Engineer: The target is a bacterial replication protein, possibly a single domain of it: MNALLMAMCFYYDPLSNKVLRSLREIALECGLATKSLSGEVSITRAIRALESLEKDFEFVACSSDCYSTAEIFFTPKLFEFLGVFPLSLSEARLKCLAAKNSGRESAADII

The starting minibinder is: MSDAERAEELARRLGIEVTPRVRRHLRREAPRYALRLELAYRLVRALGFPKEDVARFFEREVQ

The predicted pose of the binder on its target:
């Protein structure tokens, strides 16, 4: 759970409020994916962690119950838990928008 | 303090080596990285996540 939430912070986009990677991508990058002897990839540990973050802690909201591909959003409850004030978050979002005001970059971004 | 300076400070607190490459990466979108690193730092404090794993994640992102 802790590793997953930490990884999601590095892909978090303040403008869309979304984690810009799927759970599958994150699991592969942060070592929560396992390979069988046949080479098949399992992300069961990542799915269980994400479900707990959504349902038990309410730190994230997912666009569907297909967690491997769902869009992942951060919630006000997460920011409250971390002590991030709404005004600070709004200010950060405005600064991010201003930094991108010269033109539109690709929405499919790698950071 | 500017967002770029805050991002660098937070990276150091997280155990990330601030090389010229890392500094350039952080400064490209400083407000975004200042927020991301703030969230990461607060998670380390709140949940006790090992800092060395944070540096590994960040290093992959920079590449």

Analyst: All structures and outcomes here are computed predictions about the binding interface, not measurements.

Engineer: With F49Y in the binder, is binding to the target tightened or loosened?

Analyst: Seemingly neither, in the prediction. Tyrosine at this loop position rests against the target's N2, A3 and M6, just as phenylalanine does, so the hydroxyl appears to add little. The starting design remains the reference.

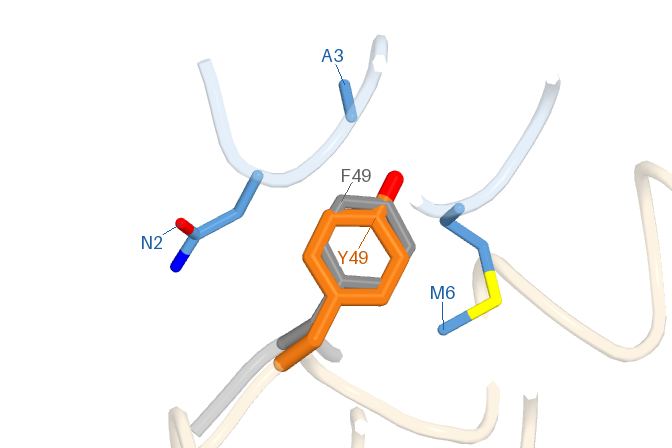
F49Y beside target N2, A3 and M6, with the old side chain gray, the new one orange and target residues blue. In every panel, a dashed line is a polar contact in that particular model; some don't hold up in repeat predictions, and the text doesn't count them.

Engineer: Should I expect L43W to boost binding?

Analyst: No, expect a decline. The binder's L43, in helix 3, nestles among the target's L5, M6, C9 and L82. With tryptophan, no reliable placement emerges, perhaps because its rigid rings are too bulky for this hydrophobic pocket.

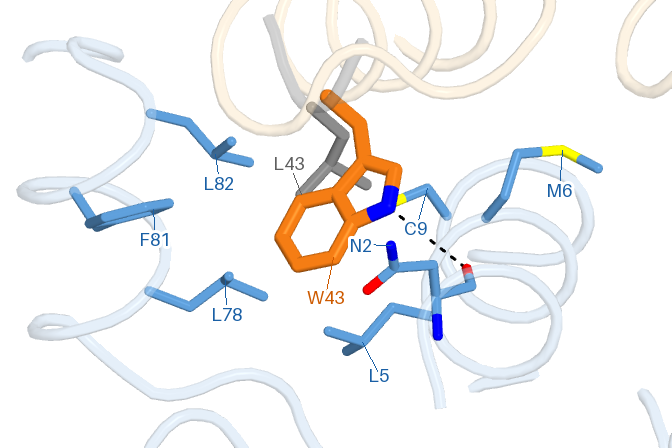
L43W among target L5, M6, C9 and L82.

Engineer: True or false: R60K would boost the binder's affinity.

Analyst: False; predicted affinity stays level. Either side chain can reach from helix 4 to hydrogen-bond with the backbone of the target's E29, so we keep arginine.

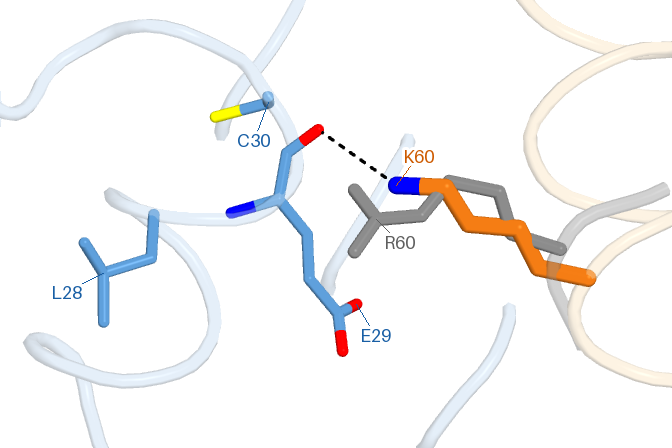
R60K near target L28, E29 and C30.

Engineer: Does D3Y tighten or loosen binding?

Analyst: It loosens it, by the look of the prediction. The binder's D3, in helix 1, forms a salt bridge with the target's K95. Tyrosine's position is uncertain, but it has no negative charge to offer, which may explain the loss.

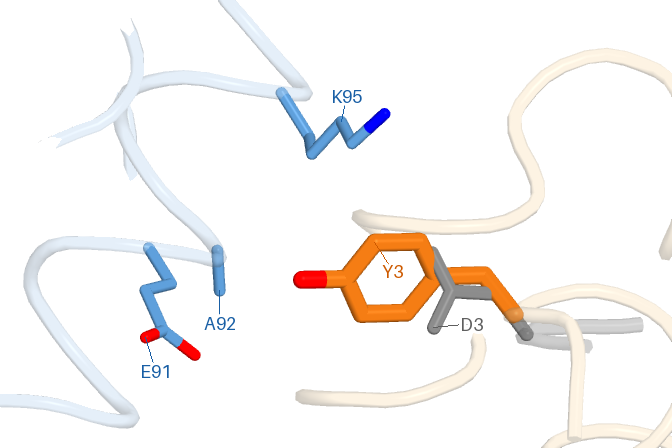
D3Y near target E91, A92 and K95.

Engineer: Should I expect a boost from R32H?

Analyst: No, a decline is likely. The binder's R32, in helix 3, only grazes the target's P14 and C96, and the histidine variant cannot be placed with confidence. Such faint contacts don't explain the drop.

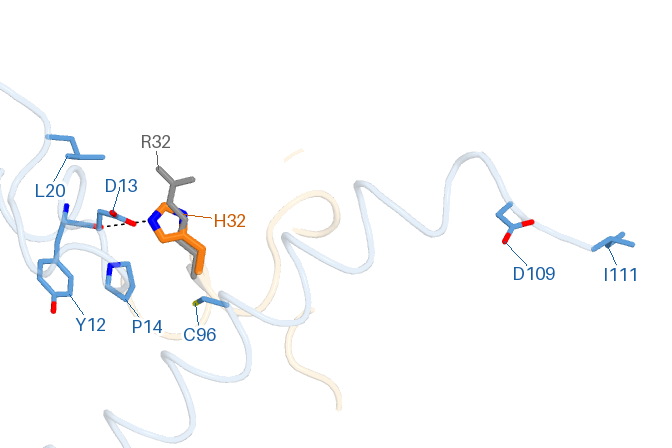
R32H near target D13, P14 and C96.

Engineer: True or false: L43M would raise affinity.

Analyst: False; computed affinity holds steady. Methionine touches the same target residues, L5, M6, C9 and L82, though the binder's L47 slips off the target's N2. The pocket seems to accept a flexible chain near leucine's size more readily than tryptophan. Leucine stays.

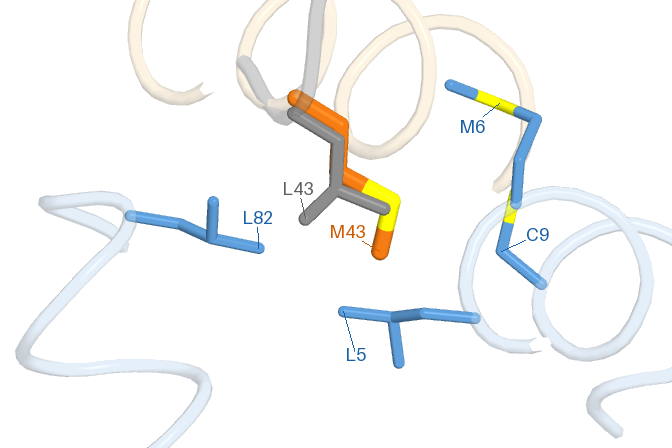
L43M among target L5, M6, C9 and L82.

Engineer: With E29Q in the binder, is binding tightened or loosened?

Analyst: Tightened, according to the prediction. The glutamate in this loop has no lasting contact with the target. Glutamine lies against the target's E105, and the binder's R32 gains a salt bridge to that same residue. Removing a negative charge plausibly lets an acidic patch come closer. This design becomes the reference.

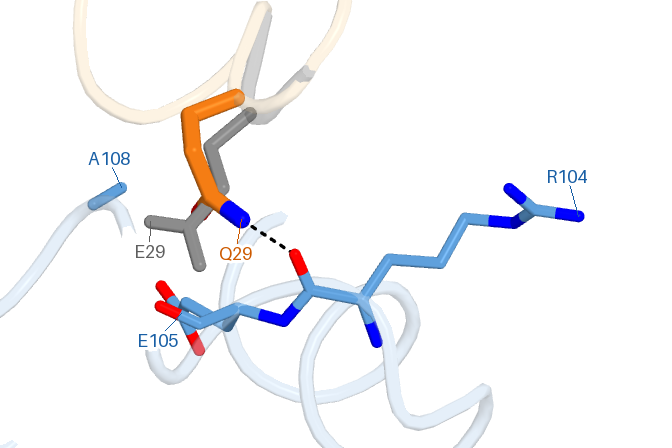
E29Q near target R104, E105 and A108.

Engineer: On that reference, should I expect R32K to boost binding?

Analyst: No, expect no change. The binder's R32 now forms salt bridges with the target's D13 and E105 and leans on P14 and E105. Lysine keeps only the P14 contact. Elsewhere, the binder's E61 loses a hydrogen bond to the target's Y11 but also escapes the like charge of the target's E29. These shifts may offset each other, or the bridges may matter little. We retain arginine.

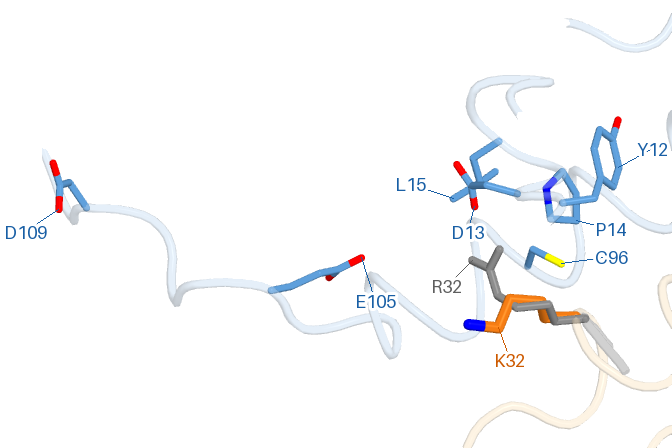
R32K near target D13, P14 and E105.

Engineer: True or false: L35H would improve affinity.

Analyst: False; predicted affinity falls sharply. From helix 3, leucine fits against the target's Y12, P14, L89 and A92. The histidine variant has no dependable pose, and a polar ring probably suits this largely hydrophobic site poorly.

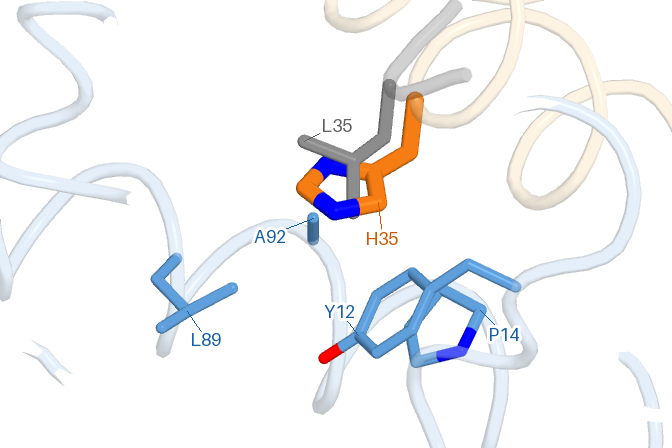
L35H among target Y12, P14, L89 and A92.

Engineer: Does L47Y tighten or loosen binding?

Analyst: The model points to loosening. The binder's L47, late in helix 3, touches the target's N2 and F81. Where tyrosine would sit is unclear, though its longer, stiffer side chain may be hard to accommodate.

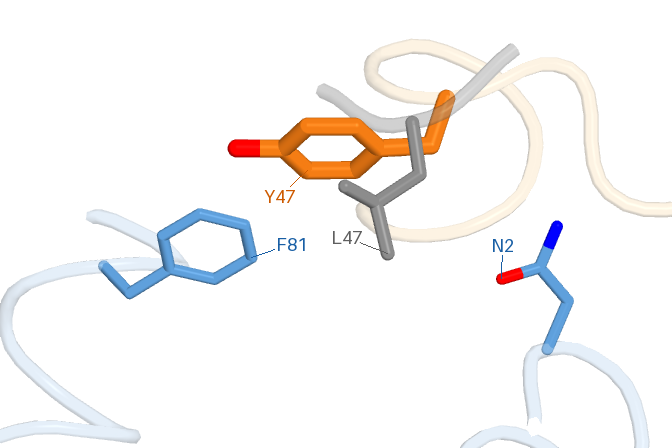
L47Y beside target N2 and F81.

Engineer: Should I expect R42V to strengthen binding?

Analyst: No, expect a steep decline. Arginine reaches from helix 3 to hydrogen-bond with the backbone of the target's L82 and G83, while lying against L82 and V84. The valine variant's placement is unreliable, but its short side chain cannot donate hydrogen bonds, a likely cause of the loss.

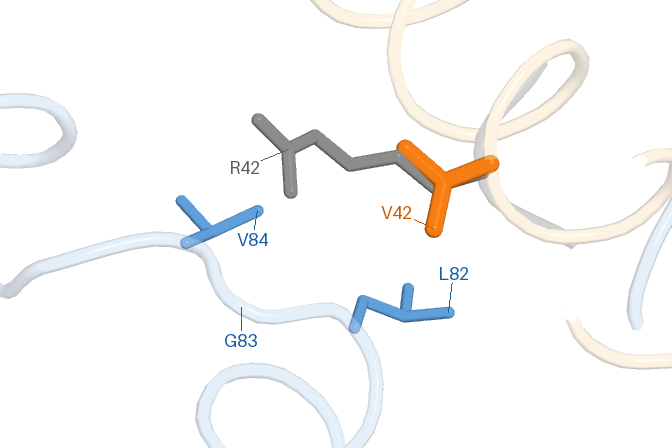
R42V laid onto the earlier design's pose, beside target L82, G83 and V84.

Engineer: True or false: R36W would boost affinity.

Analyst: False; modelled affinity goes down. This helix 3 arginine hydrogen-bonds to the backbone of the target's F10 and Y12 and presses against F10 and Y11. Tryptophan keeps only the F10 packing. The binder's R32 also loses the target's P14 and E105, and its L35 loses L89. New contacts from the binder's F57 and E61, to the target's M6 and F10 respectively, apparently fail to compensate.

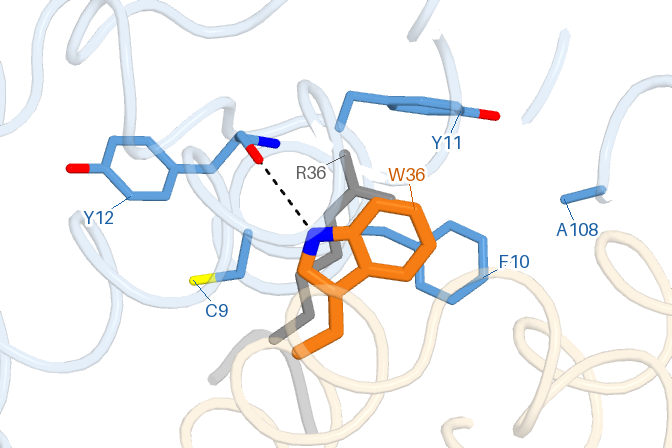
R36W beside target F10, Y11 and Y12.

Engineer: With F57L, is binding tightened or loosened?

Analyst: Neither, as far as the prediction shows. In helix 4, phenylalanine covers the target's A7 and F10, while leucine covers F10 and C30. An aromatic ring seems optional here, but we keep it.

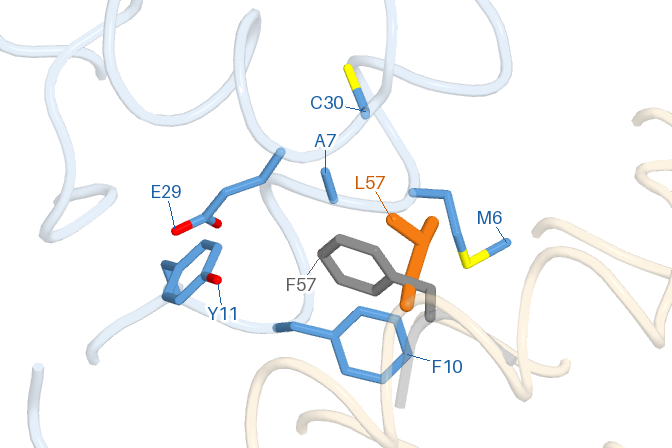
F57L near target A7, F10 and C30.

Engineer: Should I expect Y33F to boost binding?

Analyst: No, expect about the same. This helix 3 tyrosine makes no consistent target contact, and phenylalanine merely brushes the target's I111, so little seems to depend on the hydroxyl. The reference stands.

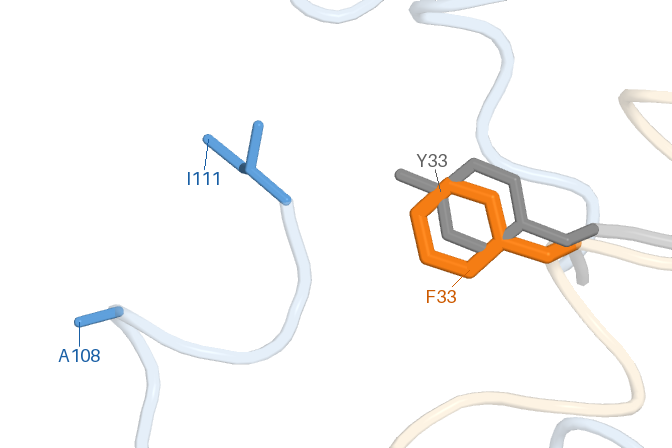
Y33F near target A108 and I111.

Engineer: True or false: E61A would raise affinity.

Analyst: True, predicted affinity goes up substantially. The helix 4 glutamate touches and hydrogen-bonds to the target's Y11, but sits close to the target's negatively charged E29. Alanine tucks against the target's F10 and Y11, and the binder's F57 gains contacts with the target's A3 and M6. Relief from repulsion and closer packing probably outweigh the lost hydrogen bond. The reference now carries E29Q+E61A.

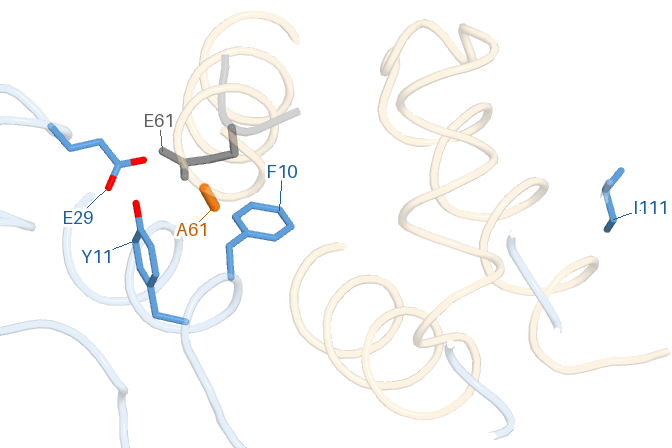
E61A near target F10, Y11 and E29.

Engineer: Does P31L tighten or loosen binding?

Analyst: It loosens it greatly, going by the prediction. Leucine touches the target's K95 and C96 as proline does, but the binder's L35 loses the target's L89. That alone hardly explains so large a drop. Proline's compact, rigid ring may help position the start of helix 3.

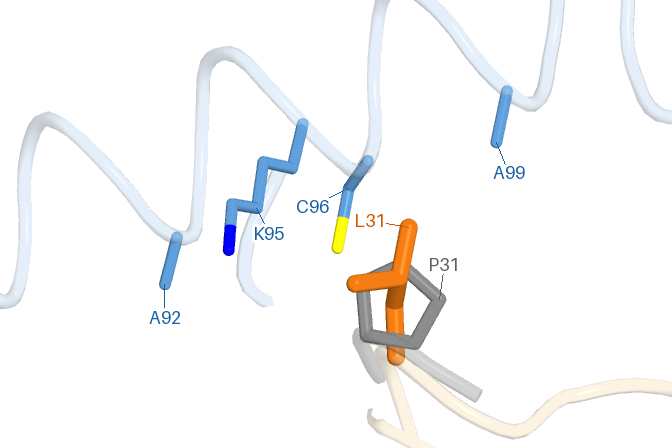
P31L beside target A92, K95 and C96.

Engineer: Should I expect F49V to boost binding?

Analyst: Yes, a boost is likely. Valine keeps this loop's contacts with the target's N2 and M6 and gives up A3, while the binder's A40 now reaches the target's M6. Since tyrosine makes no difference here, smaller size may be what lets the surfaces settle closer. This becomes the reference.

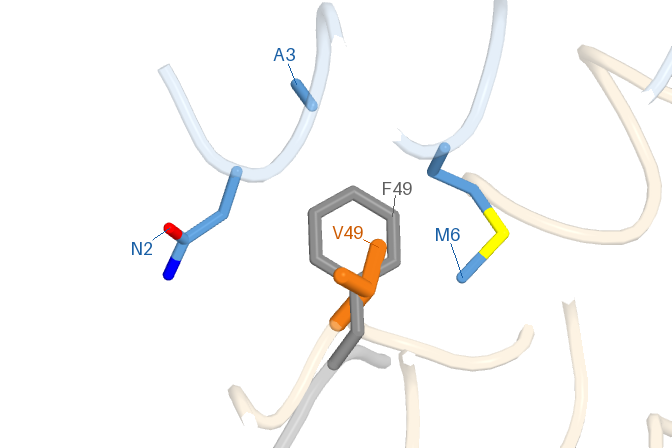
F49V beside target N2, A3 and M6.

Engineer: Which design is best overall?

Analyst: The one with E29Q+F49V+E61A, which has a confidently modelled interface and is predicted to bind far better than the start: MSDAERAEELARRLGIEVTPRVRRHLRRQAPRYALRLELAYRLVRALGVPKEDVARFFERAVQ

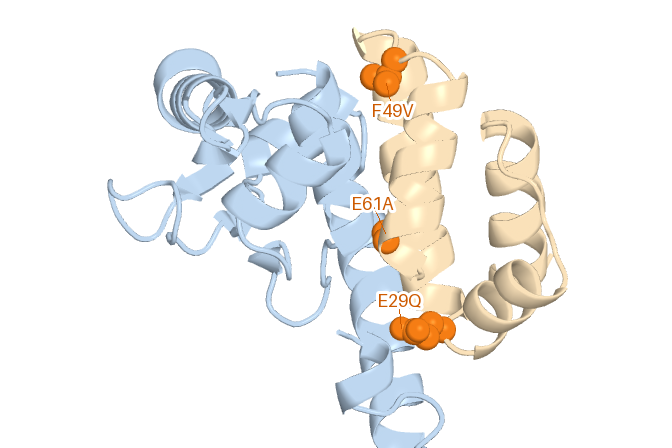
The final complex, with the target pale blue, the binder pale orange and side chains that differ from the start as orange spheres.

Engineer: What does this target want from a binder?

Analyst: The predictions favor a hydrophobic face on helices 3 and 4, covering the target's M6, F10 and their neighbors. On the binder, that means leucine at 35 and 47, leucine or methionine at 43, and phenylalanine or leucine at 57. Compact residues do best at the edges: proline at 31, valine at 49 and alanine at 61.

They also favor arginines at binder positions 36 and 42 that hydrogen-bond to the target's backbone, aspartate at 3 facing the target's K95, and arginine or lysine at 32 and 60. Neutral glutamine suits 29, where in the final design it hydrogen-bonds to the backbone of the target's D109.

They argue against large aromatics at 36, 43 and 47, histidine at 32 or 35, and negative charge facing the target's E29 or E105.